# Minibinder design against a Sulfolobaceae nucleotidyl transferase domain

The binder covered a mixed surface of strands, loops and short helices, where aromatic side chains lay beside charged ones. The target was a polymerase nucleotidyl transferase domain-containing protein from Sulfolobaceae. All structures and outcomes here were computed, and none was tested experimentally.

Target sequence: MRVIYEERMEVLNNIEKYLNEIKSAVLEKDPKAKILLFGSFVRGNFRPDSDIDILIISEEFGDNPHKYAELVNYIRDKIKHYSLFEFHVVTKKTYEEWYRKFIDVYREI

Starting binder, 93 residues: SEEREKELKEATKELIDKLDEREDAAEEEVEEARDSGDEEEIEKAEERLEKIEEALEALKEFYRRDLRRDPDRQLSKFLKLIFGVPMLLRALQ

The predicted pose of the binder on its target:
């Protein structure tokens, strides 16, 4: 509990650093990917136990469990303190059909 | 909060209905594979049916959940839950 709180505060106090590292890692693997930050963090109702939702739109890595694991593991190796982040990795088609209607407020990073 | 719950319930129900139809088709594929006697085709058809059944069970459990508590967390869980479902809904070749 206490260690998790400290890790979460480290991330939150340095959020732009972590977001830049996530962006860099993703674009290294797929330069055409788009990355959206959404959820309570962007909406402004973030709670201490909330996650930071990251949506990665990638034709190469989307909609495939093996490619998902490959990309997410790569990101986690880069940022060390990753438990605060929830990664969603989809193709543009899946984003348009199933995700977009629920993502009304977002920030492209 | 009640508006977000309604949206998630409706989307969950829609996916359940679509996967129920897909399950019917997948059950027929298993029967056809078994009639063929091709062990590799039987295994593939059974694995596909199993994945559809697992997705249905998870969605039905989510449908019963009280989604008013922490709506942004429930949305995040929903989006994570439906990972892979679009692939399951695609027509078989």
């Amino acid at each position: 509990m206490r260690v998790i709180y400290e890790e979460r505060m480290e991330v939150l106090n340095n959020i732009e650093k972590y977001l830049n590292e996530i962006k860099s890692a993703v674009l290294e693997k797929d330069p055409k990917a788009k990355i959206l930050l959404f959820g309570s963090f962007v909406r402004g109702n973030f709670r201490p136990d909330s996650d930071i939702d990251i949506l990665i739109i990638s034709e190469e890595f989307g909609d495939n469990p093996h490619k998902y694991a490959e990309l997410v593991n790569y990101i986690r190796d880069k940022i060390k303190h990753y438990s605060l982040f929830e990664f969603h990795v989809v193709t543009k088609k899946t984003y348009e059909e199933w995700y977009r209607k629920f993502i009304d407020v977002y920030r492209e990073i | 909060s009640e508006e977000r719950e309604k949206e998630l319930k409706e989307a969950t129900k829609e996916l359940i209905d679509k996967l129920d139809e897909r399950e019917d088709a997948a059950e027929e594929e298993v029967e056809e594979a078994r009639d063929s006697g091709d062990e590799e085709e039987i295994e593939k058809a059974e694995e596909r049916l199993e994945k559809i059944e697992e997705a249905l069970e998870a969605l039905k459990e989510f449908y019963r959940r009280d989604l008013r508590r922490d709506p942004d967390r429930q949305l995040s869980k929903f989006l994570k839950l439906i990972f892979g479902v679009p692939m399951l809904l695609r027509a078989l070749q």

The binder's third helix made most of the initial contacts, and its first helix lay against target Trp98 and Phe102. Each design was compared with the parent sequence, meaning the best binder up to that point.

## 1. Position 73

Replacing arginine 73 with glycine strengthened the predicted interaction, and this design became the parent sequence. The arginine, in the third helix, had formed a salt bridge and a backbone hydrogen bond with target Asp49. Glycine kept neither, but binder Phe83 gained target Asn64, and binder Arg90 gained target Lys93 and Thr94. Releasing Asp49 may have let the helix settle better farther along.

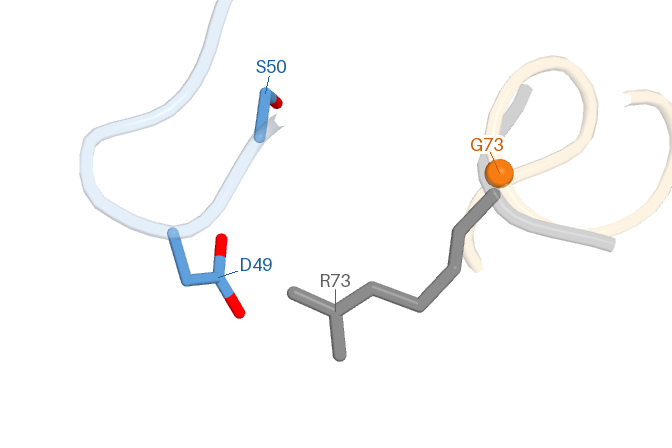
Arginine 73 to glycine near target Asp49 and Ser50, with the old side chain gray, the new one orange and target residues blue. Only one of the repeated predictions is pictured each time, with dashes for its possible hydrogen bonds; a bond that most other predictions lack is treated as absent in the text.

## 2. Positions 7, 69, 87 and 90

The binder with glutamate 7, arginine 69 and methionine 87 each changed to glutamine, and arginine 90 to phenylalanine, fell far below the parent sequence in predicted binding. It could not be placed reliably. Binder Arg90 had formed salt bridges with target Asp63 and Glu97, which phenylalanine cannot do, but no one replacement could be blamed.

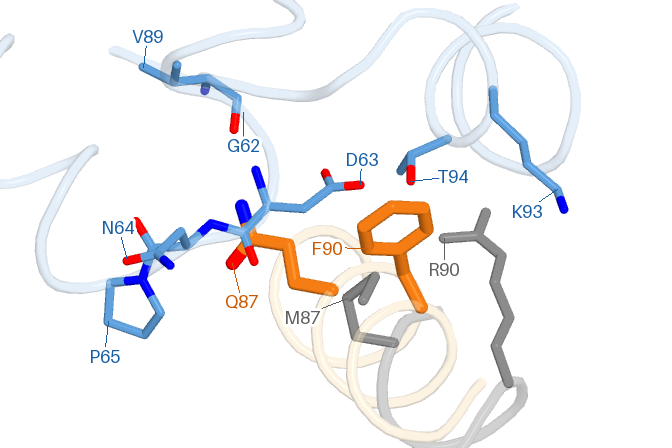
Arginine 90 to phenylalanine and methionine 87 to glutamine, overlaid on the earlier pose near target Asp63, Lys93 and Thr94.

## 3. Position 51

When lysine 51 was changed to glycine, predicted affinity fell sharply. Neither residue engaged the target from this second-helix position, yet the pose moved and binder Phe83 lost target Asp63, Asn64 and Pro65. Glycine's flexibility may have unsettled the helix that supported the binding face.

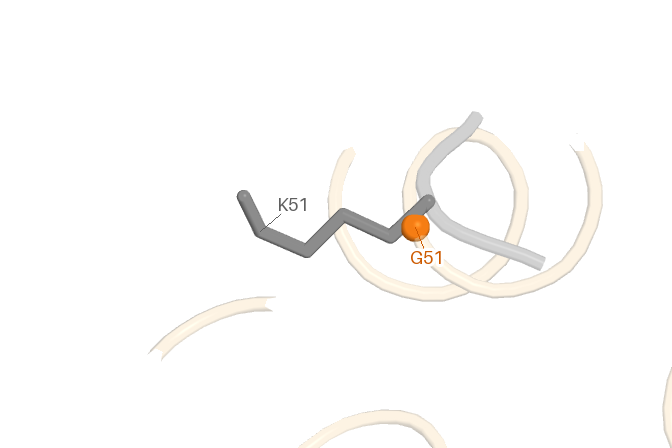
Lysine 51 to glycine, with the old binder overlaid on the new pose and no target residue close enough to draw.

## 4. Positions 80 and 86

Changing lysine 80 to arginine and proline 86 to isoleucine strengthened the modelled interaction, and both were carried forward. In the third helix, Arg80 kept the salt bridge to target Glu86, and Ile86 kept the contact with target Trp98. Binder Ile82 gained Trp98, while binder Phe83 left target Asn64, Pro65 and Tyr68 and reached Val90. Removing proline may have regularized the helix, although the replacements were not tested separately.

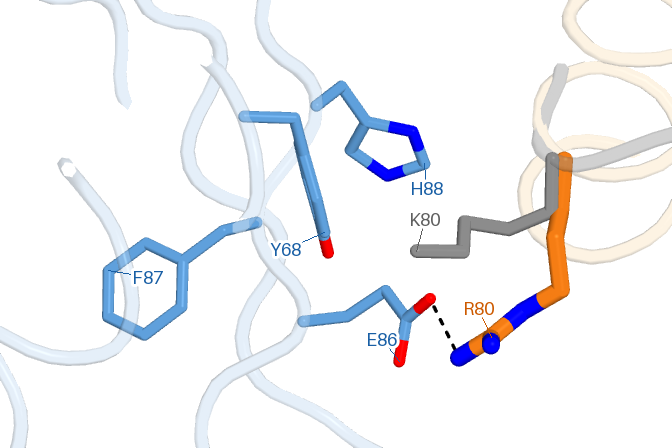
Lysine 80 to arginine near target Tyr68, Glu86 and His88.

## 5. Position 35

The binder with aspartate 35 changed to glutamate matched the parent sequence in predicted binding and was not kept. This first-helix position lay away from the target, and the replacement preserved its charge.

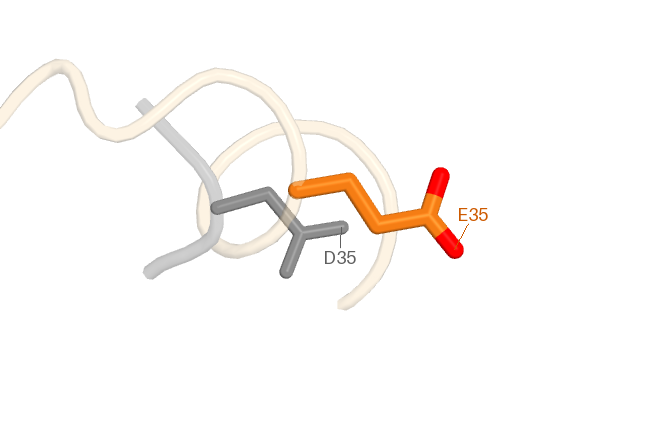
Aspartate 35 to glutamate, with no target residue close enough to draw.

## 6. Position 7

When glutamate 7 was changed to alanine, predicted affinity held, and the parent sequence stayed. Alanine still rested against target Phe102 from the first helix, suggesting that this contact did not need a carboxylate. Binder Arg4 lost its hydrogen bond to the Phe102 backbone at no evident cost.

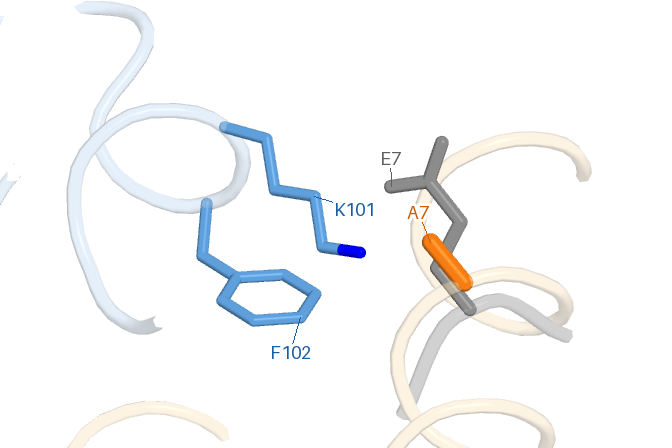
Glutamate 7 to alanine beside target Lys101 and Phe102.

## 7. Positions 15, 76, 78 and 79

Changing leucine 15 to tryptophan, serine 76 to tyrosine, phenylalanine 78 to leucine and leucine 79 to histidine greatly weakened the predicted interaction. No dependable arrangement emerged. Binder Leu79 had nestled among target Phe38, His88 and Tyr99, and binder Ser76 had hydrogen-bonded to target Asp53. A polar ring at 79 or crowding at 15 and 76 could have been responsible.

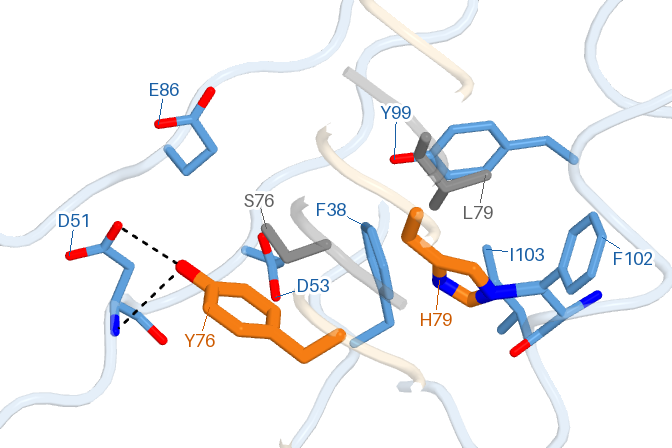
Leucine 79 to histidine and serine 76 to tyrosine near target Phe38, Asp53 and Tyr99.

## 8. Positions 7, 8, 72 and 86

The binder with glutamate 7 changed to aspartate, leucine 8 to isoleucine, aspartate 72 to alanine and isoleucine 86 to threonine was predicted to bind far more weakly. Ala72 gave up the salt bridge to target Arg43 and the hydrogen bond to Asn45, and Thr86 only grazed target Trp98. Binder Arg80 also lost its salt bridge to target Glu86. Together these losses probably outweighed a new bridge from binder Asp7 to target Lys101.

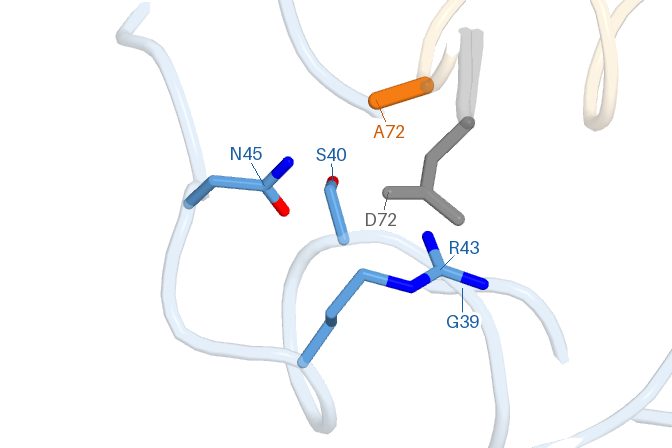
Aspartate 72 to alanine near target Ser40, Arg43 and Asn45.

## 9. Position 76

When serine 76 was changed to threonine, predicted affinity fell. Serine had hydrogen-bonded to target Asp53 from the third helix, whereas threonine only brushed Gly39 and Asp53. Binder Arg80 switched its salt bridge from target Glu86 to Asp53. The added methyl group may have fitted poorly so close to the target.

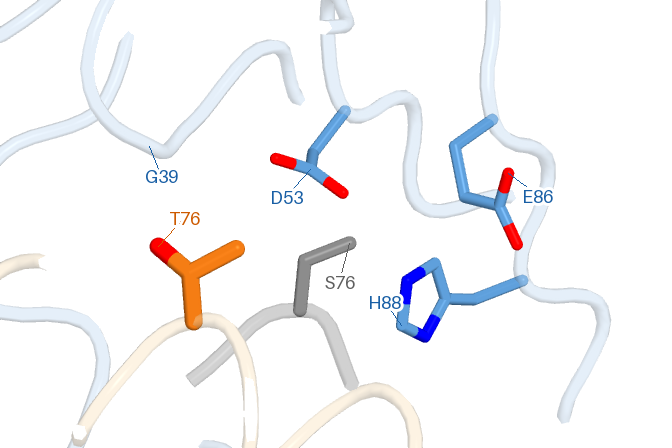
Serine 76 to threonine near target Gly39, Asp53 and Glu86.

## 10. Positions 72, 75, 86 and 87

Changing aspartate 72 to asparagine, leucine 75 to tyrosine, isoleucine 86 to serine and methionine 87 to histidine greatly weakened the modelled interaction, leaving the binder's placement uncertain. The set removed a charge facing target Arg43 and put more polar groups where the third helix had met target Phe102, Trp98 and Asp63. Their separate costs were unknown.

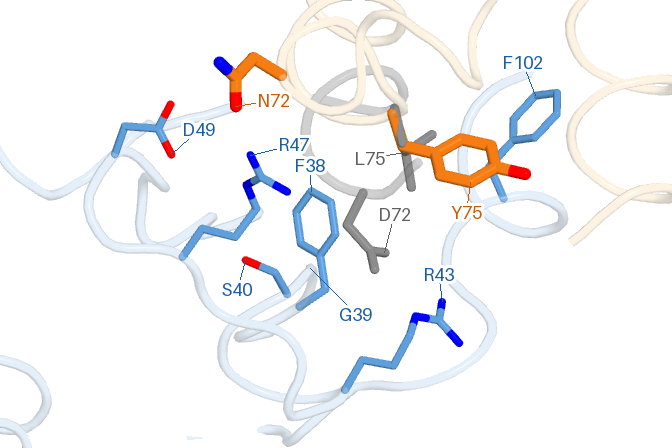
Aspartate 72 to asparagine and leucine 75 to tyrosine, overlaid on the earlier pose near target Arg43 and Phe102.

## 11. Position 27

The binder with glutamate 27 changed to lysine was level with the parent sequence in predicted binding and was not adopted. Neither side chain reached the target from this part of the first helix, which probably explained why reversing the charge mattered so little.

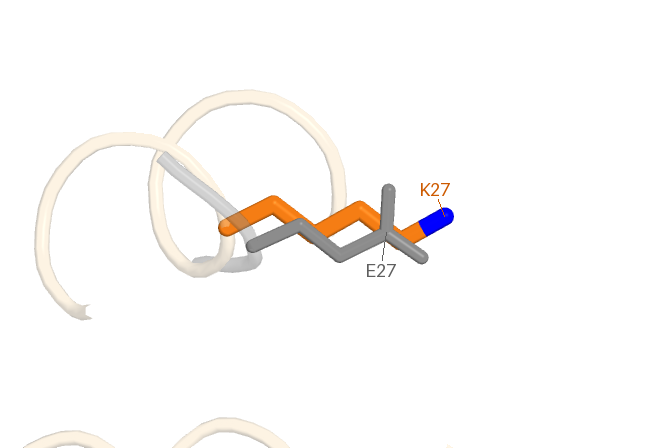
Glutamate 27 to lysine, with no target residue close enough to draw.

## 12. Position 14

When glutamate 14 was changed to tyrosine, predicted affinity held, and the parent sequence was retained. Glutamate had only skimmed target Trp98 from the first helix, while tyrosine lay against it. Binder Arg80 also gained a hydrogen bond to target Tyr68, but the added contacts brought no clear benefit.

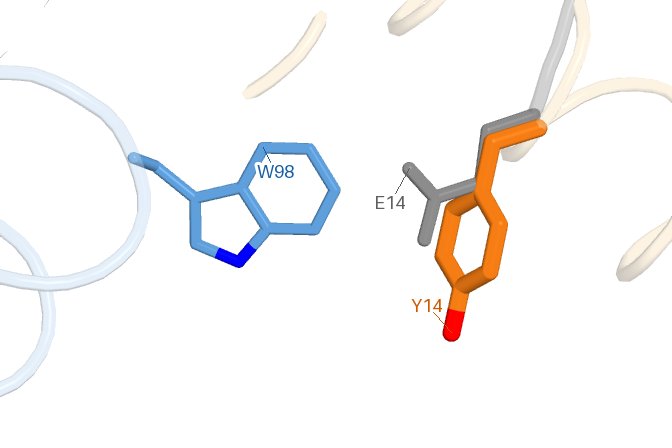
Glutamate 14 to tyrosine beside target Trp98.

## 13. Positions 8, 79, 82 and 86

Changing leucine 8 to isoleucine, leucine 79 to methionine, isoleucine 82 to alanine and isoleucine 86 to methionine greatly weakened the predicted interaction. All still touched the target's aromatic residues, but Met79 lacked leucine's contact with target His88 and its backbone hydrogen bond to Tyr99. Ala82 offered target Trp98 less surface. Shape, as well as hydrophobicity, appeared to matter.

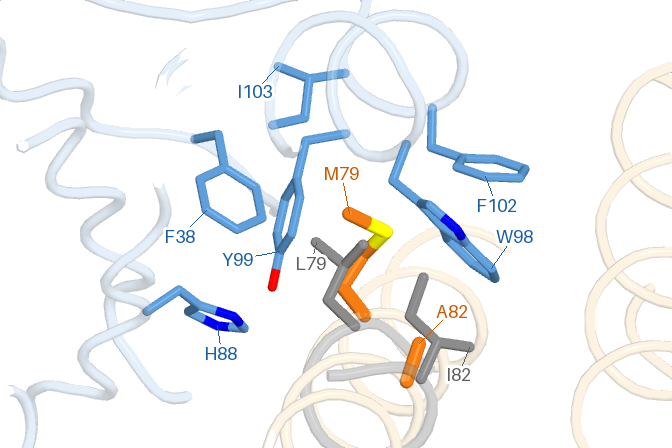
Leucine 79 to methionine and isoleucine 82 to alanine near target Phe38, Trp98 and Tyr99.

## 14. Positions 80 and 83

The binder with arginine 80 changed to glutamate and phenylalanine 83 to valine fell far short of the parent sequence in predicted binding. Glu80 put a negative charge beside target Glu86, where there had been a salt bridge. The smaller Val83 met target Tyr99 instead of Asp63 and Val90. Repulsion and lost packing were both plausible causes.

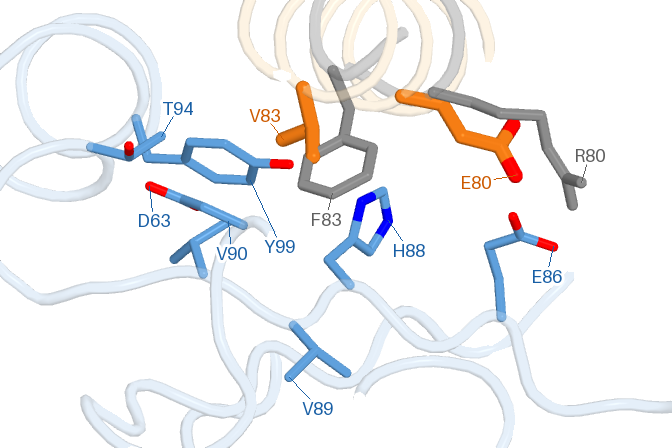
Phenylalanine 83 to valine and arginine 80 to glutamate near target Glu86, Val90 and Tyr99.

## 15. Positions 4, 76, 82 and 89

When arginine 4 was changed to lysine, serine 76 to aspartate, isoleucine 82 to leucine and leucine 89 to arginine, predicted affinity rose, and this became the parent sequence. Lys4 largely withdrew from the target, giving up contacts with Phe102 and a salt bridge to Asp104 but also escaping the like charge of Arg43. Asp76 formed a salt bridge with target Arg43, despite lying near target Asp53, which binder Arg80 now paired with. Leu82 reached target Tyr99 as well as Trp98, and Arg89, in the terminal loop, met target Pro65. Better charge pairing and packing may both have contributed.

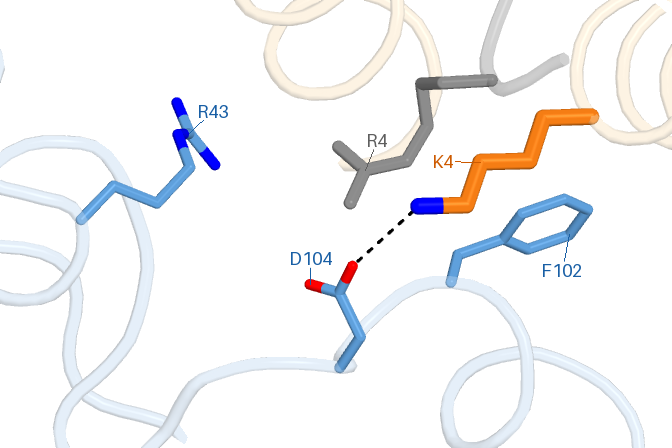
Arginine 4 to lysine near target Arg43, Phe102 and Asp104.

## 16. Positions 4, 7, 78 and 89

Changing lysine 4 to glutamine, glutamate 7 to lysine, phenylalanine 78 to tyrosine and arginine 89 to tyrosine greatly weakened the modelled interaction. Lys7 and Tyr78 still lay against target Phe102, and Lys7 hydrogen-bonded to the backbone of target Lys101. However, Gln4 was clear of the target, Tyr89 lost target Pro65, and binder Ile86, Met87 and Leu92 lost target Tyr99, Asn64 and Trp98, respectively. The binder's C-terminal end seemed to have loosened.

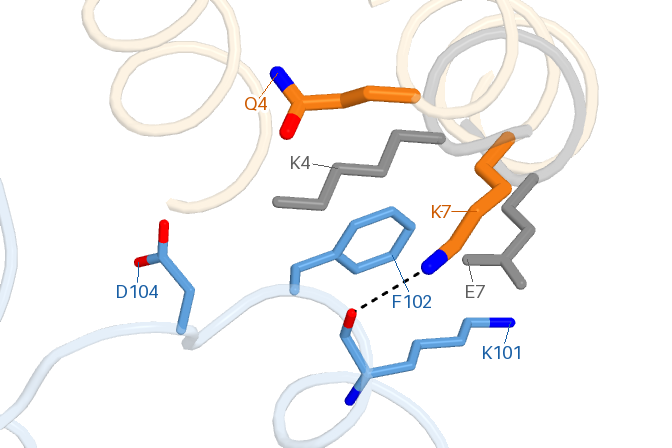
Glutamate 7 to lysine and lysine 4 to glutamine near target Lys101, Phe102 and Asp104.

## 17. Positions 72 and 90

The binder with aspartate 72 changed to leucine and arginine 90 to alanine matched the parent sequence in predicted binding and was not carried forward. Leu72 lost the salt bridge to target Arg43 and the hydrogen bond to Asn45, but still lay against Arg43 and hydrogen-bonded to it through the backbone. Ala90 touched target Pro65, whereas Arg90 had lacked a lasting partner in this parent sequence. Binder Asp76 may have made the charge at 72 dispensable.

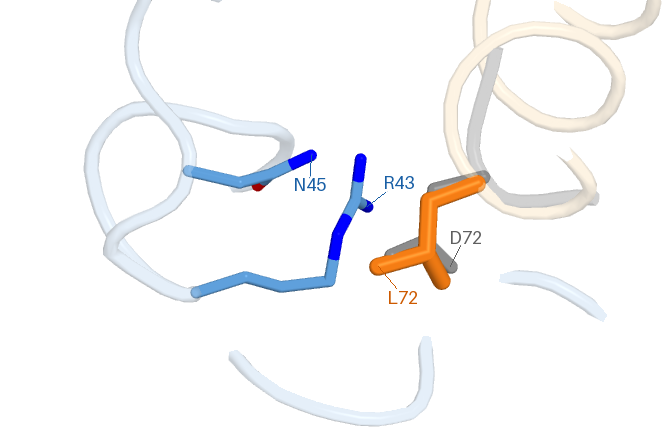
Aspartate 72 to leucine near target Arg43 and Asn45.

## 18. Positions 14 and 15

When glutamate 14 was changed to histidine and leucine 15 to isoleucine, predicted affinity dropped steeply. Both still touched target Trp98, but binder Ala11, Lys18 and Ile86 lost target Phe102, Trp98 and Tyr99, respectively. Since tyrosine had been tolerated at 14 in an earlier parent sequence, isoleucine's branching near the backbone was a suspect, though it was not tested alone.

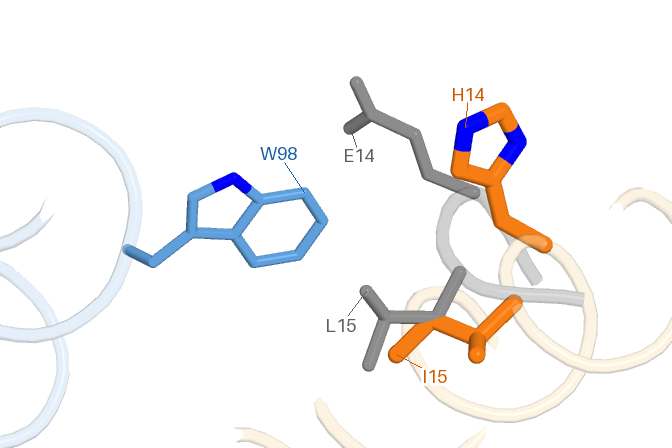
Glutamate 14 to histidine and leucine 15 to isoleucine beside target Trp98.

## 19. Positions 14, 15, 18 and 76

Changing glutamate 14 to tryptophan, leucine 15 to phenylalanine, lysine 18 to tyrosine and aspartate 76 to methionine greatly weakened the predicted interaction. The rings at 14 and 15 met target Trp98, but binder Tyr18 and Leu92 no longer did. Met76 lay against target Phe38, Gly39 and Asp53, without a salt bridge to Arg43. Crowding around Trp98 and the missing charge may both have counted.

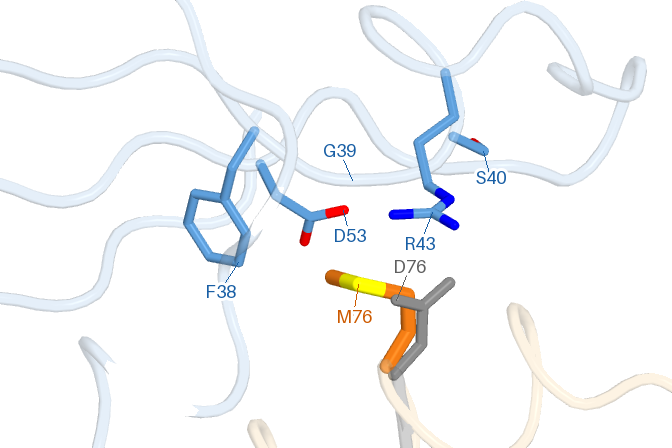
Aspartate 76 to methionine near target Phe38, Arg43 and Asp53.

## The resulting binder

Design 15 was the best overall, with a confidently modelled interface and far stronger predicted binding than the starting binder. It combined arginine 73 to glycine, lysine 80 to arginine, proline 86 to isoleucine, arginine 4 to lysine, serine 76 to aspartate, isoleucine 82 to leucine and leucine 89 to arginine.

Final sequence: SEEKEKELKEATKELIDKLDEREDAAEEEVEEARDSGDEEEIEKAEERLEKIEEALEALKEFYRRDLRRDPDGQLDKFLRLLFGVIMLRRALQ

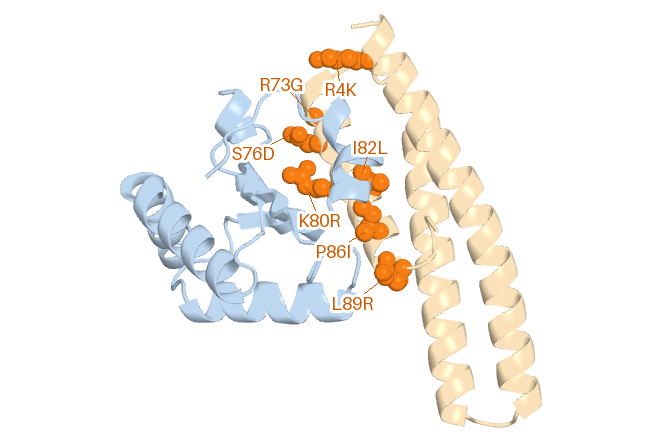
The final complex, with the target pale blue, the binder pale orange and side chains that differ from the start shown as orange spheres.

## What the predictions favored

The predictions favored closely fitted hydrophobic side chains over the target's aromatic patch. Binder Leu8, Ala11, Leu75 and Phe78 covered target Phe102, binder Leu15 and Leu82 met Trp98, and binder Leu79 sat against Phe38 and Tyr99. Farther along, the large ring of binder Phe83 spanned target Tyr68, His88, Val89 and Val90, with binder Ile86 and Met87 extending the nonpolar face toward target Asp63.

Beside this patch, they favored a positive side chain at binder position 80, facing target Asp53 and Glu86, and an acidic one near target Arg43. Aspartates at binder positions 72 and 76 supplied the latter, although leucine was tolerated at 72 alongside Asp76 and Ala90. Glycine was preferred to arginine at 73.

The clearest replacements to avoid were threonine at binder position 76 and glycine at 51, each unfavorable alone. Evidence from combined replacements also argued against a negative charge at 80, bulky residues at 76, smaller or polar residues along the hydrophobic face, and substitutes for Leu15 or Leu79. Changes at the distant positions 27 and 35, or an added ring at 14, offered no predicted gain.